# Fitting a nanobody to an acidic patch on a ferredoxin

How does a binder grip a surface where carboxylates, exposed backbone and a few hydrophobic side chains lie side by side? Water already serves the polar groups well, so any that are buried need new partners. That was the problem posed by the ferredoxin subunit of the naphthalene 1,2-dioxygenase system from Pseudomonadota.

The target sequence: MTTNWIDAAAQDDVPQDDVIGLAIAGRDIALYGVDGEVFATDNICTHGHARLCDGFLDGHEIECPLHQGKFDVRSGQPTCAPVTEALRSYPVKIVGGRVWLAFD

The starting nanobody, 119 residues long: QLQLVETGGGLVKPGGSLRLSCVVSGFYRYIRLLAWVRQAPGKELEWVSSIDLEEDITYYEDSVKGRFTISTDNAKNTLYLQMSSLKPEDTAVYYCARAKLGRLRFAYWGQGTQVTVSS

All structures and binding effects here were computed, not measured. Numbering is sequential along each chain and follows no antibody scheme.

At the outset, the binder's CDR3 paired Arg98 and Lys100 with target Asp18. In CDR1, Phe27 and Tyr30 lay against target Asp13 and Ile20, while Glu54 in CDR2 paired with target Arg51. Each step was made from, and compared with, the best design so far, which I'll call the baseline.

## Ala107→Lys

Ala107→Lys in the binder, compared with the baseline, produced much tighter predicted binding. This CDR3 alanine had made no lasting contact. Lysine reached across target Asp18 and Phe56 and hydrogen-bonded to the backbone of Asp17 and Leu57. Its long hydrocarbon stem and charged tip plausibly suited a spot offering both an aromatic ring and carbonyl oxygens. The change was kept.

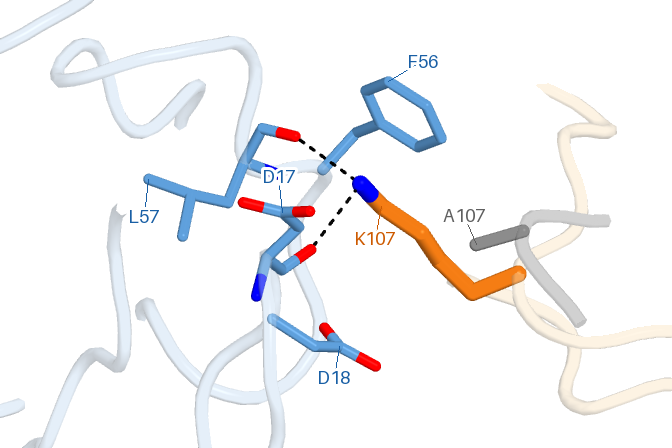
Here is Ala107→Lys, with the old side chain gray, the new one orange, and target Asp17, Asp18, Phe56 and Leu57 blue. These views use one predicted model apiece and draw its polar contacts as dashes; a bond that most other predictions lack is treated as absent in the text.

## Lys100→His/Arg105→Asn

With Lys100→His/Arg105→Asn in CDR3, the binder was expected to hold the target less avidly. Histidine preserved the hydrogen bond to the backbone of target Gly55 but lost the one to Cys53, along with the Asp18 salt bridge. Asparagine still leaned on target Phe56. Removing two positive charges probably hurt on this acidic surface, and the baseline stood.

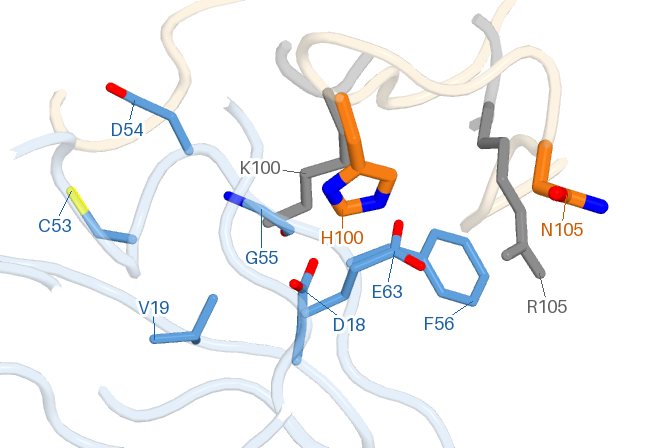
Lys100→His/Arg105→Asn is shown among target residues including Asp18, Cys53, Gly55 and Phe56.

## Phe106→Ala/Lys107→His

Against the target, the Phe106→Ala/Lys107→His variant performed far worse than the baseline in the predictions. Alanine gave up only a glancing contact with target Phe56. Histidine, shorter than lysine and mostly neutral, lost both hydrogen bonds to the target backbone. That looked the likelier cause, though the changes were not separated. Neither was kept.

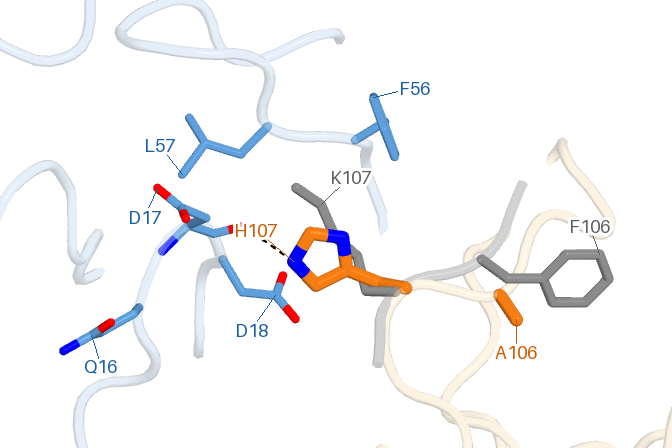
Phe106→Ala/Lys107→His appears beside target Gln16, Asp17, Asp18, Phe56 and Leu57.

## Gly102→Lys

For predicted binding, Gly102→Lys was strongly detrimental. This CDR3 glycine had grazed target Pro65, and lysine merely brushed Pro65 and Leu66, so the contacts did not explain the loss. Perhaps a long side chain suited this part of the loop poorly. Glycine stayed.

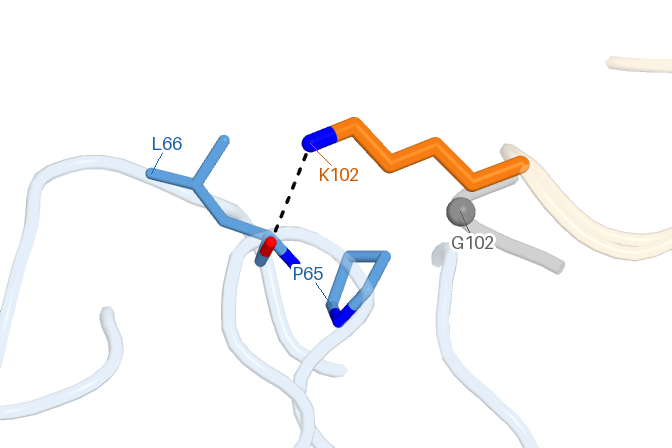
Gly102→Lys is drawn with target Pro65 and Leu66.

## Glu54→Asp/Arg105→His

Glu54→Asp/Arg105→His produced looser computed binding than the baseline. The shorter acid still paired with target Arg51. Histidine, however, lost arginine's contact with target Phe56, and binder Lys107 slipped off that ring too. Uncovering the ring may have been the cost, and the pair was dropped.

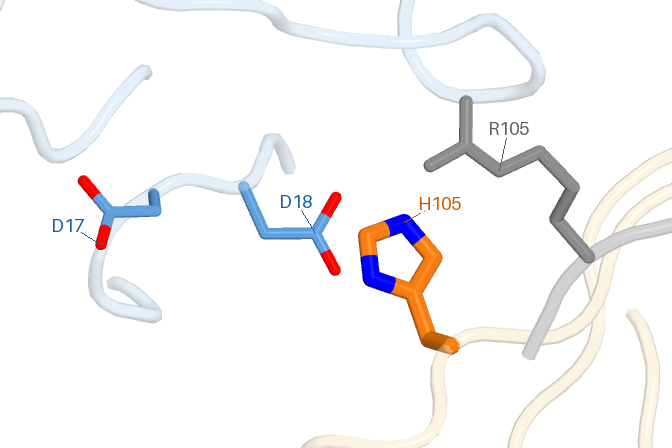
Arg105→His is shown near target Asp17 and Asp18, with the old binder laid onto the new pose.

## Lys107→Gln

With Lys107→Gln, the binder was predicted to bind far less avidly. Glutamine only skimmed target Asp17 and Asp18, making neither of lysine's hydrogen bonds, and binder Phe27 lost contact with target Asp13. An amide can donate hydrogen bonds, so this single change suggested that lysine's reach and charge mattered as well. Lysine remained.

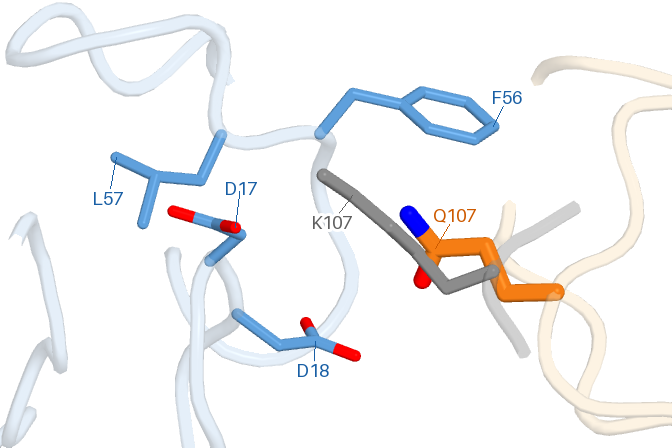
Lys107→Gln appears with target Asp17, Asp18, Phe56 and Leu57.

## Phe27→Ile/Gly102→Pro

The Phe27→Ile/Gly102→Pro variant outperformed the baseline in modelled binding. Isoleucine stayed against target Asp13 and Pro15 but no longer reached Ile20. Proline settled onto target Pro65 and Gln68, and its compact ring may also have stiffened CDR3. The gain came despite losses elsewhere, including the salt bridge from binder Arg103 to target Glu63. Neither change could be credited alone, and both entered the baseline.

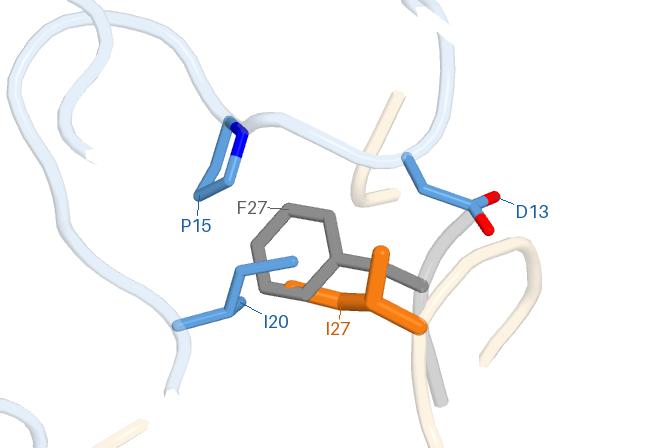
Phe27→Ile is shown beside target Asp13, Pro15 and Ile20.

## Ile27→Phe/Leu33→Phe

For computed binding, Ile27→Phe/Leu33→Phe in CDR1 was severely detrimental. The binder could no longer be placed reliably, leaving no new contacts to read. Phenylalanine had been accommodated at position 27 before, so suspicion fell on position 33. Leucine there had made no stable target contact, and a bulkier ring might have disturbed the nanobody's own packing. Both changes were discarded.

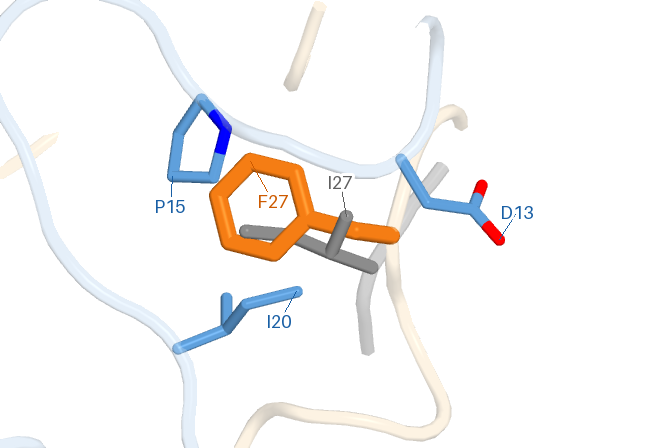
Ile27→Phe is drawn with target Asp13, Pro15 and Ile20.

## Phe106→Leu

Phe106→Leu produced tighter predicted binding than the baseline and was carried forward. Both side chains only grazed target Phe56. Meanwhile, binder Gln1 lost a backbone hydrogen bond to target Asp12, and binder Arg105 lost a salt bridge to target Glu63. The contacts therefore offered no explanation, though leucine may have fitted better within CDR3.

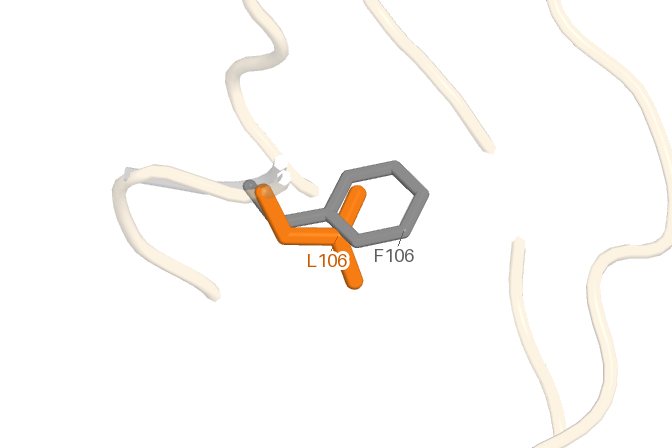
Phe106→Leu is shown with no target residue near enough to draw.

## Arg32→His/Pro102→Leu

With Arg32→His/Pro102→Leu, the binder was expected to bind much less avidly. In CDR1, histidine traded a salt bridge with target Asp54 for a hydrogen bond and packing with Arg51, removing a like-charge encounter. Leucine lay on target Pro65 and Leu66, whereas proline had rested on Gln68. Either the lost ion pair or a looser CDR3 could have outweighed the new contacts. The baseline held.

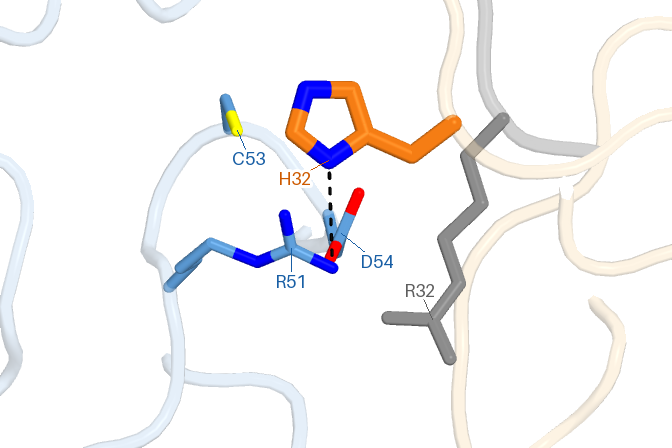
Arg32→His appears beside target Arg51, Cys53 and Asp54.

## Glu54→Ile

The Glu54→Ile variant performed on par with the baseline in the predictions. Glutamate had formed a salt bridge with target Arg51, which isoleucine scarcely reached. That bridge was apparently worth little, as often happens when ion pairs compete with water. The change was not adopted at this step.

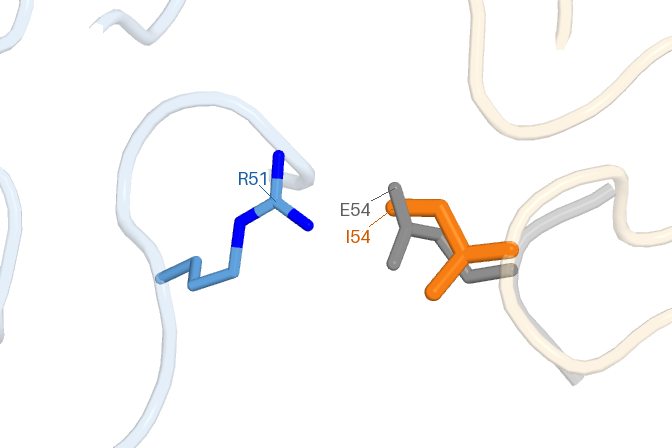
Glu54→Ile is shown with target Arg51.

## Lys100→Gln/Leu101→Lys

For modelled binding, Lys100→Gln/Leu101→Lys was highly detrimental, and no trustworthy complex emerged. Lys100 had engaged target Asp18, Cys53, Gly55 and Phe56, while Leu101 had bonded backbone to backbone with target Asp54. A positive charge one position along was seemingly no substitute, although either change could have done the damage. Neither survived.

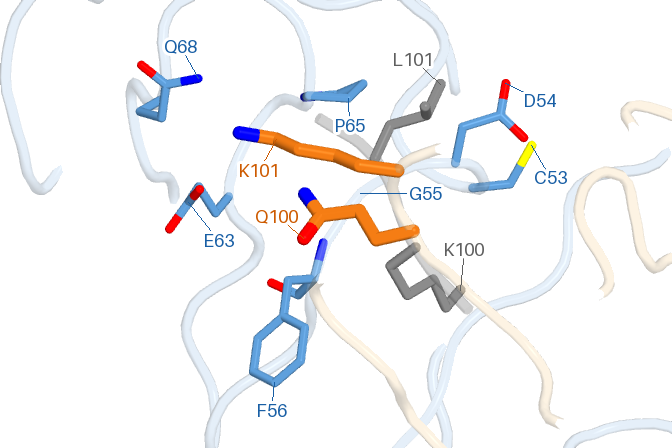
Lys100→Gln/Leu101→Lys is drawn among target residues including Cys53, Asp54, Gly55 and Phe56.

## Glu54→Asp/Lys100→Leu

Glu54→Asp/Lys100→Leu produced far looser predicted binding, again without a dependable placement. Binder position 54 had already tolerated losing its charge altogether, which pointed toward position 100. Leucine had no means of replacing lysine's salt bridge to target Asp18 or its side-chain hydrogen bonds. The baseline was unchanged.

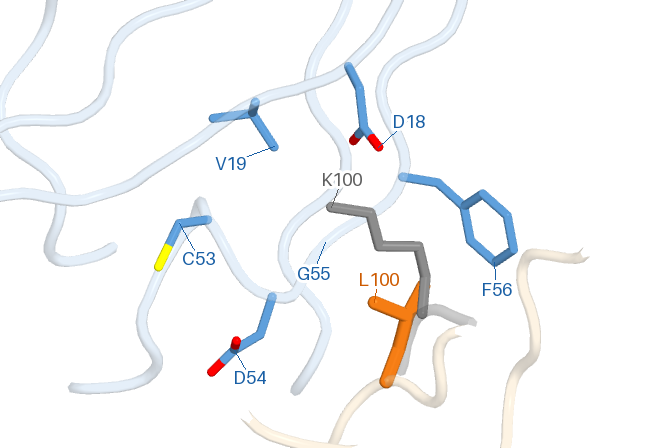
Lys100→Leu appears with target residues including Asp18, Cys53, Gly55 and Phe56.

## Glu54→Ile/Tyr108→Lys

With Glu54→Ile/Tyr108→Lys, the binder was predicted to bind more avidly, and both changes were kept. Isoleucine alone had been neutral, implicating the new CDR3 lysine. Yet lysine made no steady contact, whereas tyrosine had bonded to the backbone of target Gln16 and rested on Asp18. Longer-range attraction to the acidic surface may have helped. Elsewhere, binder Gln1 gained hydrogen bonds to target Asp12, and binder Arg105 regained its bridge to target Glu63.

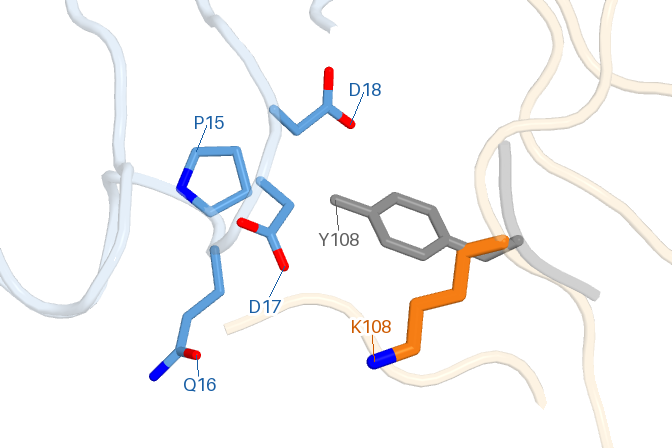
Tyr108→Lys is shown beside target Pro15, Gln16, Asp17 and Asp18.

## Pro102→Gly/Lys107→His

The Pro102→Gly/Lys107→His variant fell far below the baseline in computed binding. Glycine gave up proline's packing against target Pro65 and Gln68. Histidine retained a hydrogen bond to target Asp17 but lost the one to Leu57, along with lysine's packing. Both changes thinned the interface, so both may have contributed, and both were rejected.

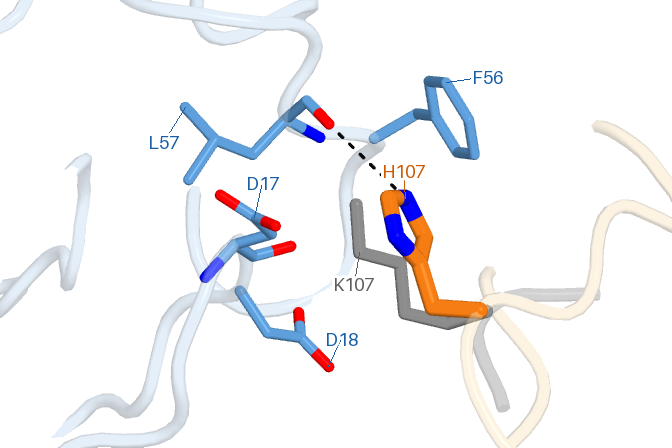
Lys107→His is drawn with target Asp17, Asp18, Phe56 and Leu57.

## Leu106→Pro

For predicted binding, Leu106→Pro was sharply detrimental. Locally, only a faint contact with target Phe56 vanished. Farther away, some contacts formed, but binder Arg32 and Leu101 both let go of target Asp54. Proline restricts the backbone and lacks an amide hydrogen, so it may have reshaped CDR3. Leucine stayed.

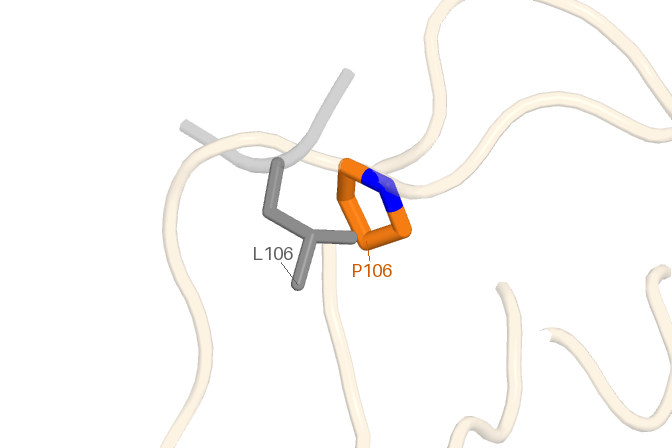
Leu106→Pro is shown with no target residue close enough to include.

## The resulting design and what the target wanted

The best design carried Phe27→Ile/Glu54→Ile/Gly102→Pro/Phe106→Leu/Ala107→Lys/Tyr108→Lys. It was predicted to bind far better than the start, with a confidently modelled interface.

Its sequence: QLQLVETGGGLVKPGGSLRLSCVVSGIYRYIRLLAWVRQAPGKELEWVSSIDLIEDITYYEDSVKGRFTISTDNAKNTLYLQMSSLKPEDTAVYYCARAKLPRLRLKKWGQGTQVTVSS

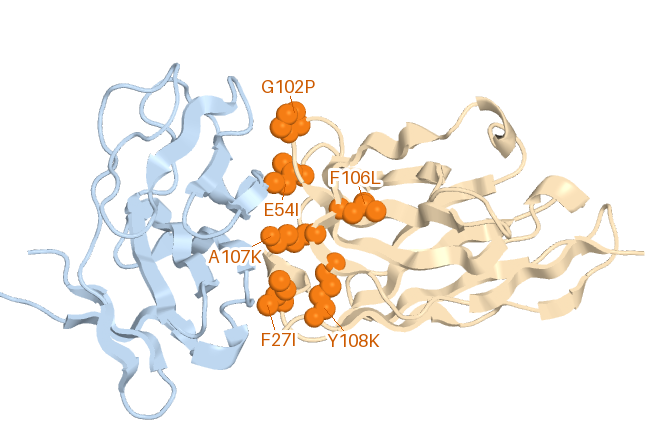
The whole final complex is shown with the target pale blue, the binder pale orange, and side chains that differ from the start as orange spheres.

So what did the predictions favor? Above all, they favored long, positive side chains that could reach the target's acids and exposed backbone: lysine at binder position 107 and, judging from paired changes, at 100. Binder arginines 29, 32, 98 and 105 supported them by pairing with target Asp13, Asp54, Asp18 and Glu63, respectively.

Around that core, the predictions favored binder Ile27 and Pro102 together as nonpolar packing partners, leucine at 106, and apparently lysine at 108, while the acid at 54 was dispensable. They argued against shorter, neutral replacements at 100, 105 or 107, long side chains at 102, proline at 106 and probably extra bulk at 33. Even on this acidic target, the value of a positive charge depended on where it sat.